Side-chain replacements in a minibinder against a Photorhabdus dienelactone hydrolase domain protein

The starting design is a 66-residue minibinder, and its target is a dienelactone hydrolase domain-containing protein from Photorhabdus. The structures and binding effects described here, however plausible, are computed rather than measured.

Target sequence: MKFIFLTDIHGISEHVKIIAQHLGSDVSFISPYEKENEVPNQDMAYEYFHSVSSIDEYTCKVRDALTYIDSPVILVGFSIGATVAWRLSEDTHLPVQNTICIFGSRIRDYLNVKPIKPASLFFSNDEKYFIDKLEPSDKITIELIDCAHSEISKPDCCNIAVELINKALGTRALIFSFPQNNITEHLMNI

Starting binder: MDYERVRELLEELRRVLEEGGSKEAFLDVLERIFDEGDTAEENRELDRLSEEVYFEVNPGKPFPTD

Here is the predicted structure of the unmutated complex.
């Protein structure tokens, strides 16, 4: 099974490469930037992204790339890449079999998307305020992860992303290792 | 949508930001704001209004969840 990783604003960073390595699968990367190996300065990445791209432009880039793929793929999006994966999950013409969205805070701008294939949405504590607004569907699984959004991009937290991807695909039983308060009440599907 | 209640919550959001409140305090007020929305259009408007308050106090800074 082929994976396509949609990166966050940091591009094809060491972090996403480590996640791909630990996943042990065939992974291709798409970033929002013209040069696929470009990694913006971390402190300026937000400003840089908005100067050269947008969620709409990134979505169009990914849609164009997927149009030329003849075999099934799994989309895995991180942060803004998760929002792009989410938007594309309703496109009936794309070869996407599963959509995995990790900490897609801008999904709040696209609450009406209706996936045509299984979509697994993982949210951090920072996204909790809007997750109740997603429309229920038997295609959608929503899980709140008891951590901050910024933890997904830290080098020593690559295992979190690998565990979530495996859980979404059912390749491994995952035991929630971070329930602190009433987090488990948010593990139910909407 | 209860516009008077929303206005009060947006003023509270501004106060949290201006007083240097924690990210948790900011997110708690945001959750209460989003509780006032019943439709997709209302939720989009609440998000726009909350972002407007955030960027007025923090120009040029990313929204806390971005």
């Amino acid at each position: 099974m082929k994976f396509i990783f949609l990166t966050d604003i940091h591009g094809i960073s060491e972090h996403v490469k480590i996640i791909a390595q630990h996943l042990g699968s065939d992974v291709s990367f798409i970033s929002p930037y013209e040069k696929e190996n470009e990694v913006p300065n971390q402190d300026m990445a937000y400003e840089y992204f908005h100067s050269v791209s947008s969620i709409d432009e990134y979505t169009c880039k990914v849609r164009d790339a997927l149009t030329y793929i003849d075999s099934p793929v799994i989309l895995v999006g991180f942060s803004i890449g998760a929002t792009v994966a989410w938007r594309l999950s309703e496109d009936t013409h794309l070869p996407v079999q599963n959509t995995i969205c990790i900490f897609g805070s801008r999904i709040r701008d696209y609450l009406n998307v209706k996936p045509i294939k299984p979509a697994s949405l993982f949210f951090s504590n920072d996204e909790k305020y809007f997750i109740d607004k997603l429309e229920p569907s038997d295609k959608i699984t929503i899980e709140l992860i008891d951590c901050a959004h910024s933890e997904i991009s830290k080098p020593d937290c690559c295992n979190i992303a690998v565990e979530l991807i495996n859980k979404a695909l059912g390749t491994r039983a995952l035991i929630f290792s971070f329930p602190q308060n009433n987090i488990t009440e948010h593990l139910m599907n909407i | 949508m209860d516009y008077e209640r929303v206005r009060e919550l947006l003023e509270e959001l501004r106060r949290v930001l201006e007083e240097g409140g924690s990210k948790e305090a900011f997110l708690d007020v945001l959750e209460r704001i989003f509780d006032e929305g019943d439709t997709a259009e209302e939720n989009r408007e609440l998000d726009r209004l909350s972002e407007e308050v955030y960027f007025e106090v923090n120009p040029g800074k990313p929204f806390p969840t971005d």

The binder's helix 2 lies along target D126, Y129, F130 and K133, with L27, L30, E31 and F34 gathered around Y129. Helix 3 offers the acidic D47 and E51 to a basic patch, target R106 and R108. The C-terminal loop reaches target Y46, S105, D126 and the same arginines. Each mutant is made from the best design so far, called the reference, and compared with it.

1. F63D/T65Q changes the binder's tail, where F63 rests on target R108, and T65 touches target D126 and hydrogen-bonds through its backbone to target S105. Together the replacements weaken predicted binding. The mutant has no reliable pose, and either the lost ring or the longer side chain at 65 could be responsible.

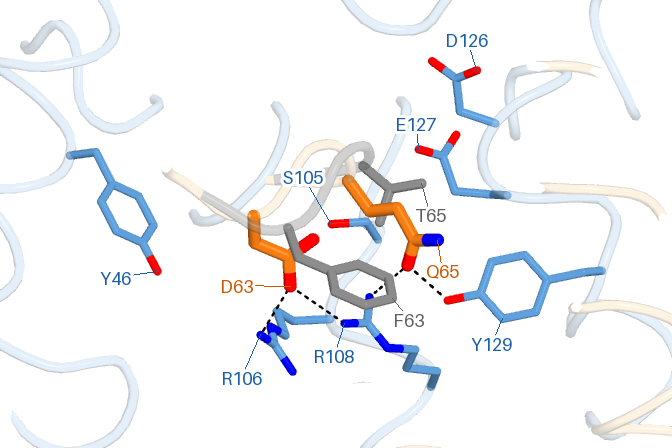
F63D/T65Q near target S105, R108 and D126, with old side chains gray, new ones orange and target residues blue. These views use one predicted model apiece and draw its polar contacts as dashes; some don't hold up in repeat predictions, and the text doesn't count them.

2. R44N replaces a helix 3 arginine that has no lasting contact with the target. Against the reference, it keeps predicted affinity near baseline. The asparagine only grazes target R108 and D109, so the position seems peripheral, and the starting design stays the reference.

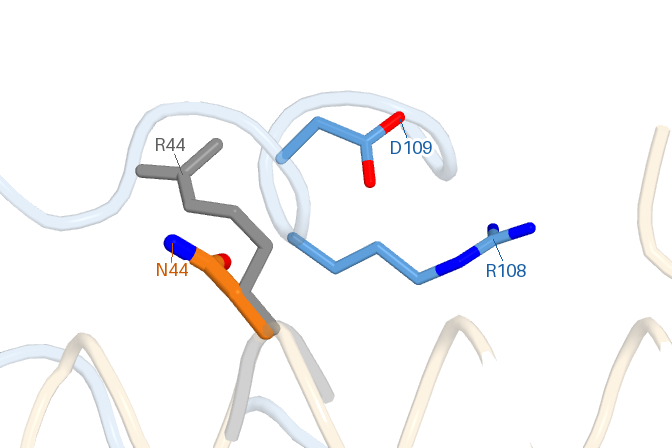
R44N beside target R108 and D109.

3. F63W enlarges the tail ring that lies on target R108. With it, computed affinity stays about where it was. The tryptophan keeps that contact and hydrogen-bonds to target Y129, but an added bond need not be a net gain, and F63 is retained.

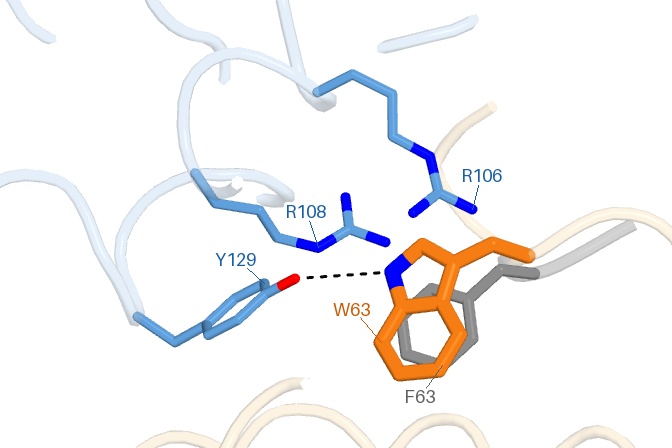
F63W with target R106, R108 and Y129.

4. L27Q/N43D replaces a helix 2 leucine touching target D126 and Y129 and a helix 3 asparagine touching target K133. Predicted affinity turns out lower, and no dependable pose emerges. Losing a nonpolar surface beside the tyrosine may be costly, but the replacements cannot be judged separately.

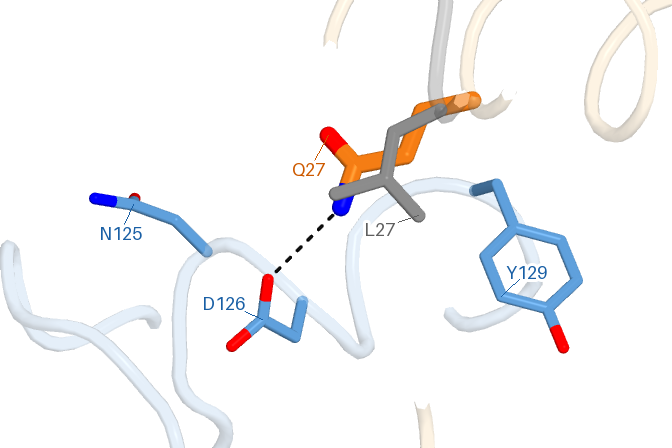
L27Q near target N125, D126 and Y129.

5. K23E/F34R alters two helix 2 residues. K23 forms a salt bridge with target D126, while F34 lies against target Y129 and F130 and bonds through its backbone to target K133. The pair greatly weakens modelled binding and leaves the pose uncertain. Charge repulsion at 23 and lost aromatic packing at 34 are both plausible causes.

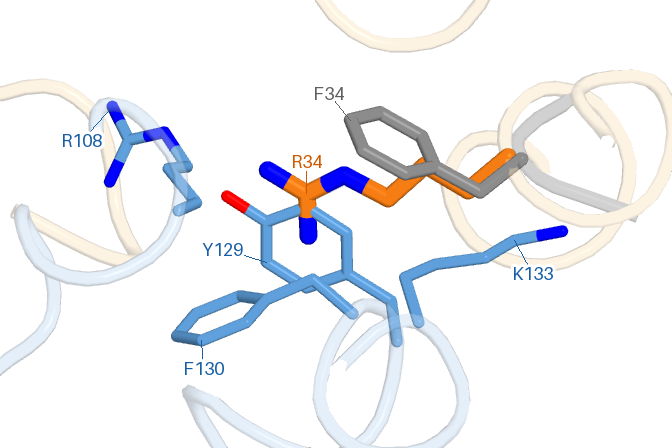
F34R, laid onto the earlier design's pose, with target R108, Y129, F130 and K133.

6. F34W puts a larger ring at that same position against target Y129 and F130. Relative to the reference, it raises predicted affinity. The tryptophan preserves the old contacts and also packs against target R108, L111 and K133. Its broad indole probably fills more of a hollow lined by rings and the aliphatic parts of long side chains. This mutant becomes the reference.

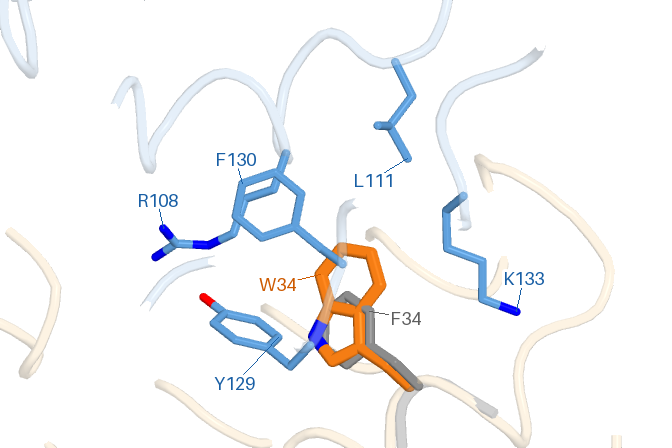
F34W among target R108, L111, Y129, F130 and K133.

7. N58F changes a binder loop residue with no persistent target contact. Expected affinity stays essentially where it was. The phenylalanine also makes no regular contact, which probably explains the indifference, and the reference is unchanged.

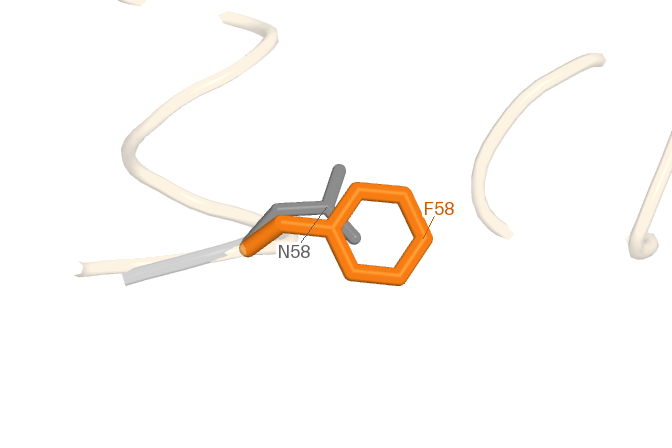
N58F, with no target residue close enough to be drawn.

8. A40E replaces a helix 3 alanine touching target L111. Computed affinity turns out about the same. The glutamate leans on target N112 instead, apparently trading one minor contact for another, and A40 stays.

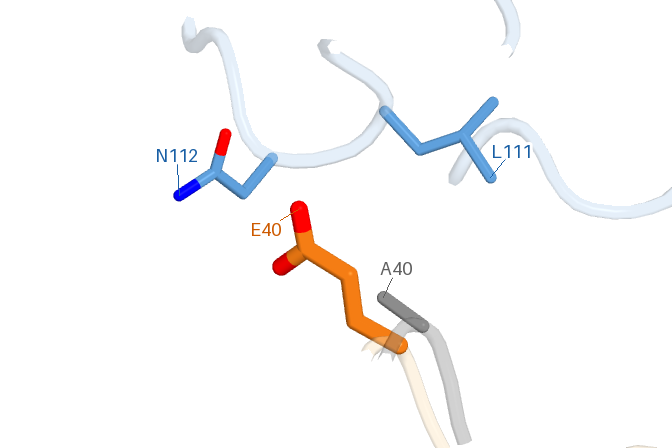
A40E beside target L111 and N112.

9. K23E, now on its own, reverses the charge of the lysine paired with target D126. It sharply weakens predicted binding. The glutamate sits close to that aspartate, turning attraction into likely repulsion. Binder E31 also loses the reference's salt bridge to target K128, and new contacts from binder D47 to target R106 and R108 do not compensate. K23E could therefore account for the loss in mutant 5, leaving the effect of F34R unknown.

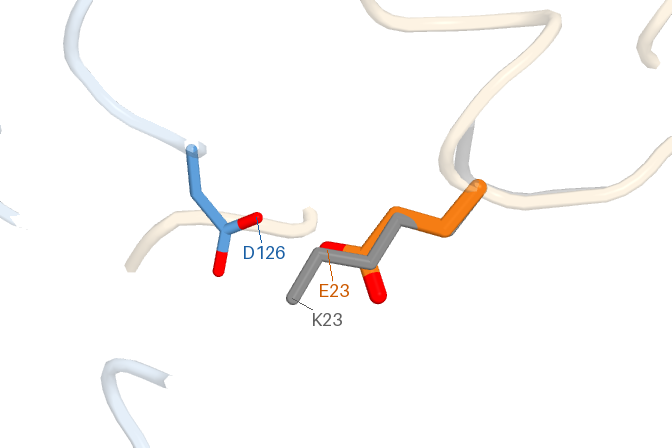
K23E next to target D126.

10. L27H replaces the leucine lying against target D126 and Y129. Compared with the reference, it lowers modelled affinity. Histidine touches the same residues, so the contacts alone do not explain the drop. A preference for a nonpolar side chain would fit both this result and mutant 4.

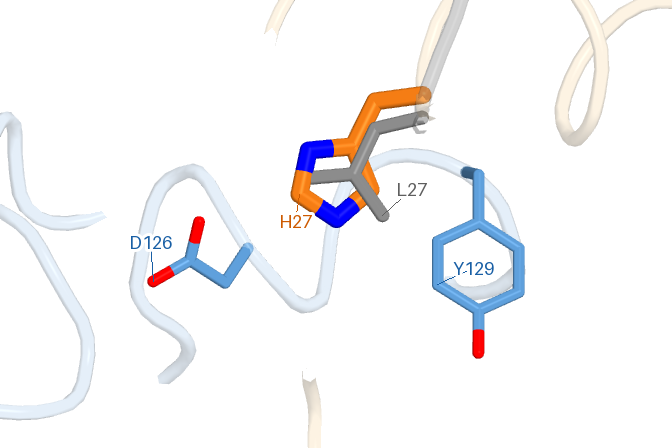
L27H with target D126 and Y129.

11. G37N adds a side chain in the loop after helix 2, where the glycine backbone hydrogen-bonds to target K133. Predicted affinity falls steeply, and the binder cannot be placed with confidence. Glycine adopts backbone angles that other residues find harder, so the turn may depend on it.

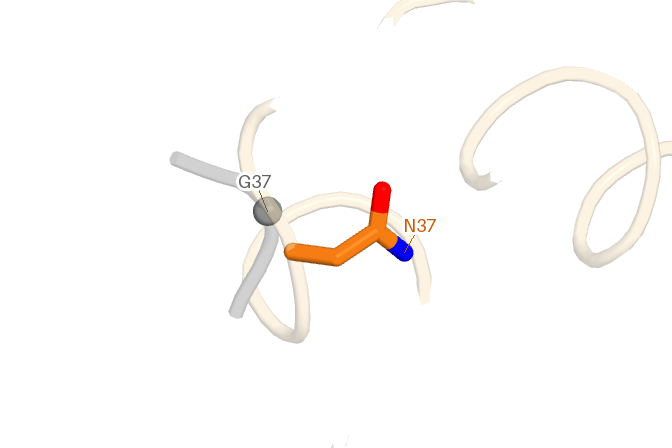
G37N, with no target residue near enough to be drawn.

12. L30E puts an acid in place of a helix 2 leucine that presses on target Y129. Computed affinity turns out far lower, with no convincing pose. Burying a carboxylate against the ring would probably cost it its water without supplying a charged partner.

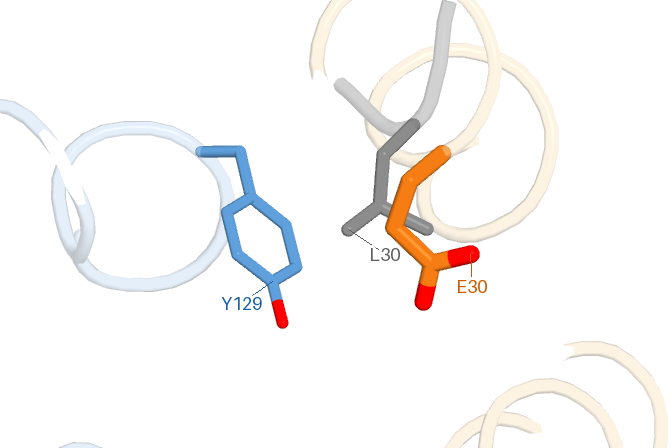
L30E beside target Y129.

13. L30T gives the same position, facing target Y129, a small polar side chain. It greatly weakens predicted binding and again leaves the pose unresolved. Threonine is neutral, so charge cannot be the whole problem here, and nonpolar bulk probably matters.

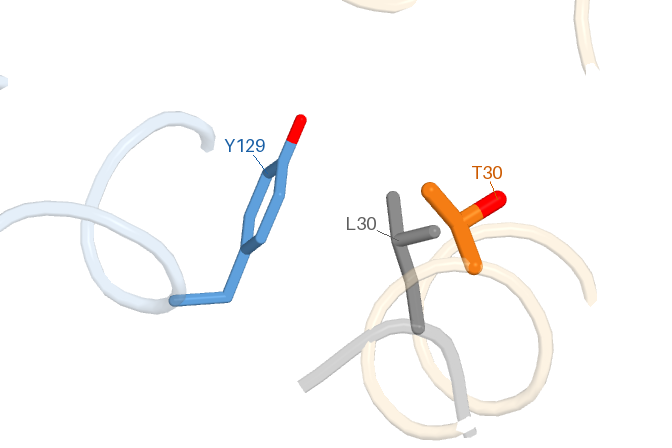
L30T beside target Y129.

14. L30V swaps the leucine on target Y129 for a shorter nonpolar residue. Measured against the reference, it lowers predicted affinity, though less than L30E or L30T. Valine still touches the tyrosine, but binder L27 no longer does, and the bonds from binder E31 to target K128 and from the W34 backbone to target K133 disappear. The series suggests that both leucine's hydrophobicity and its reach help seat helix 2, and L30 stays.

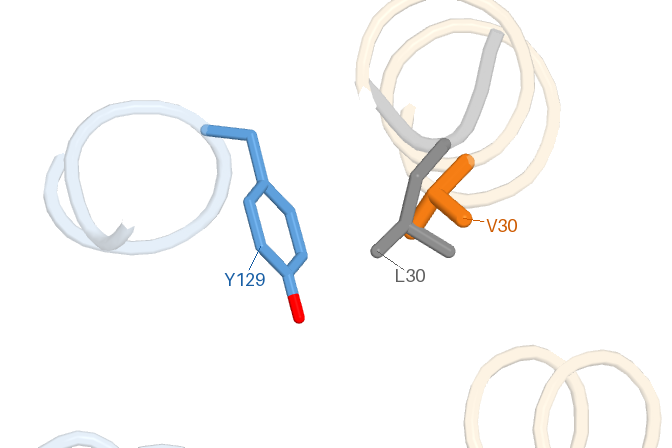
L30V beside target Y129.

15. E51W/P62D replaces the helix 3 glutamate that bridges target R106 and R108 and the tail proline resting on target Y46. Modelled affinity falls. W51 only brushes target R108 and Y129, and D62 hardly reaches Y46. Binder D47 gains contacts, but L27, F63 and D66 each lose one. The missing salt bridges are a likely cause, although the proline's share cannot be separated.

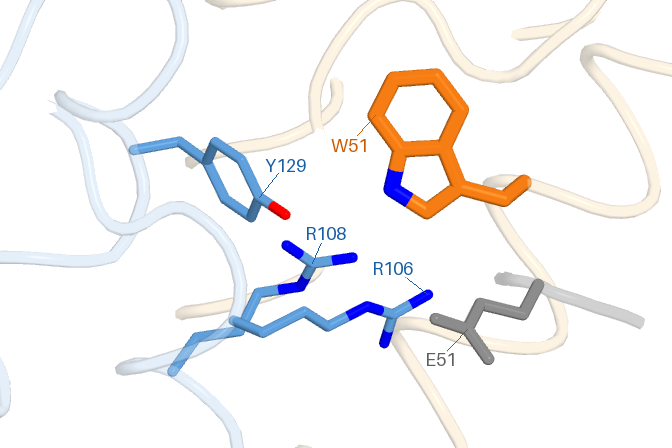
E51W with target R106, R108 and Y129.

16. N43Y/N58F replaces the helix 3 asparagine touching target K133 and the loop asparagine that lacks steady contact. Predicted affinity turns out higher. Y43 packs on target L111 as well as K133, while F58 still has no regular partner. Target K133 loses its backbone bonds to binder W34 and G37 and gains a salt bridge with binder D35. Because N58F alone made little difference, the gain probably comes from the tyrosine covering nonpolar surface. Both replacements enter the reference.

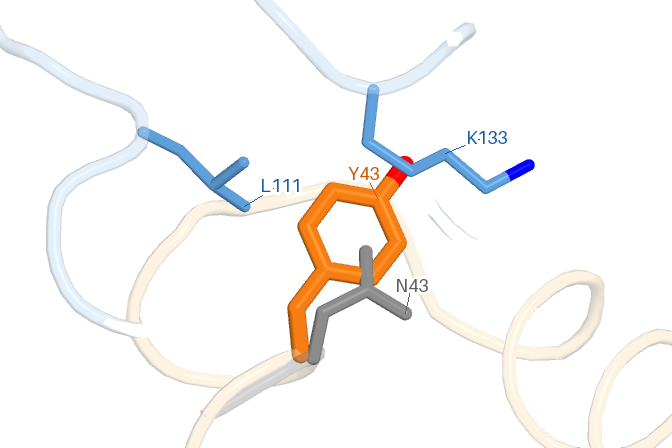
N43Y with target L111 and K133.

17. T65A shortens a tail threonine that, in the reference, touches target D126 and hydrogen-bonds to target R108 and, through its backbone, S105. It greatly strengthens predicted binding. Alanine keeps the backbone bond, gives up the other contacts and packs on target H149, while binder D47 settles against target R108. A small side chain may let the tail sit more snugly, which is also compatible with mutant 1, where this position held a glutamine. The replacement is kept.

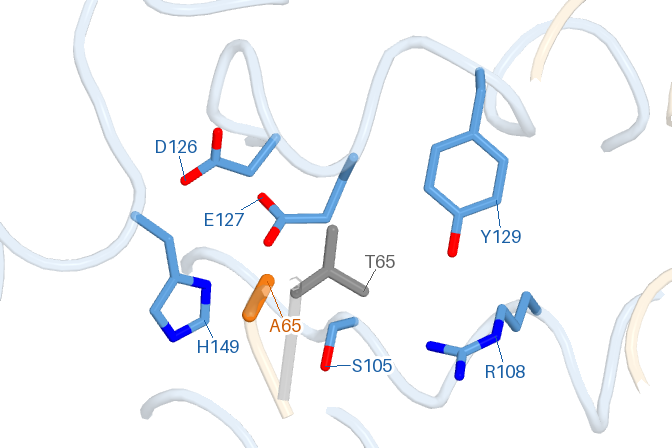
T65A among target S105, R108, D126 and H149.

The best design overall carries F34W/N43Y/N58F/T65A. It is predicted to bind far better than the starting design, with a confidently modelled interface.

Final binder: MDYERVRELLEELRRVLEEGGSKEAFLDVLERIWDEGDTAEEYRELDRLSEEVYFEVFPGKPFPAD

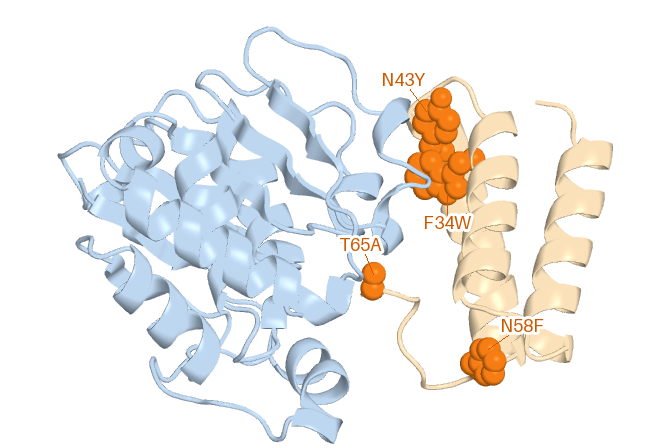
The final complex, with the target pale blue, the binder pale orange and side chains that differ from the start as orange spheres.

For this target, the predictions favor a nonpolar face around its Y129, F130 and L111: leucines at binder positions 27 and 30, tryptophan at 34 and probably tyrosine at 43. They favor matched charges around that face, most clearly binder K23 opposite target D126. The final model also pairs binder D47, E51 and D66 with the target's R106/R108 patch, and binder E31 and D35 with target K128 and K133, though none of these acids is tested alone. In the loops, they favor glycine at binder 37 and alanine at 65, and accept either aromatic tried at 63. Binder positions 40, 44 and 58 tolerate the replacements tried. The predictions argue against an acid at 23, polar residues at 27, shorter or polar ones at 30 and asparagine at 37.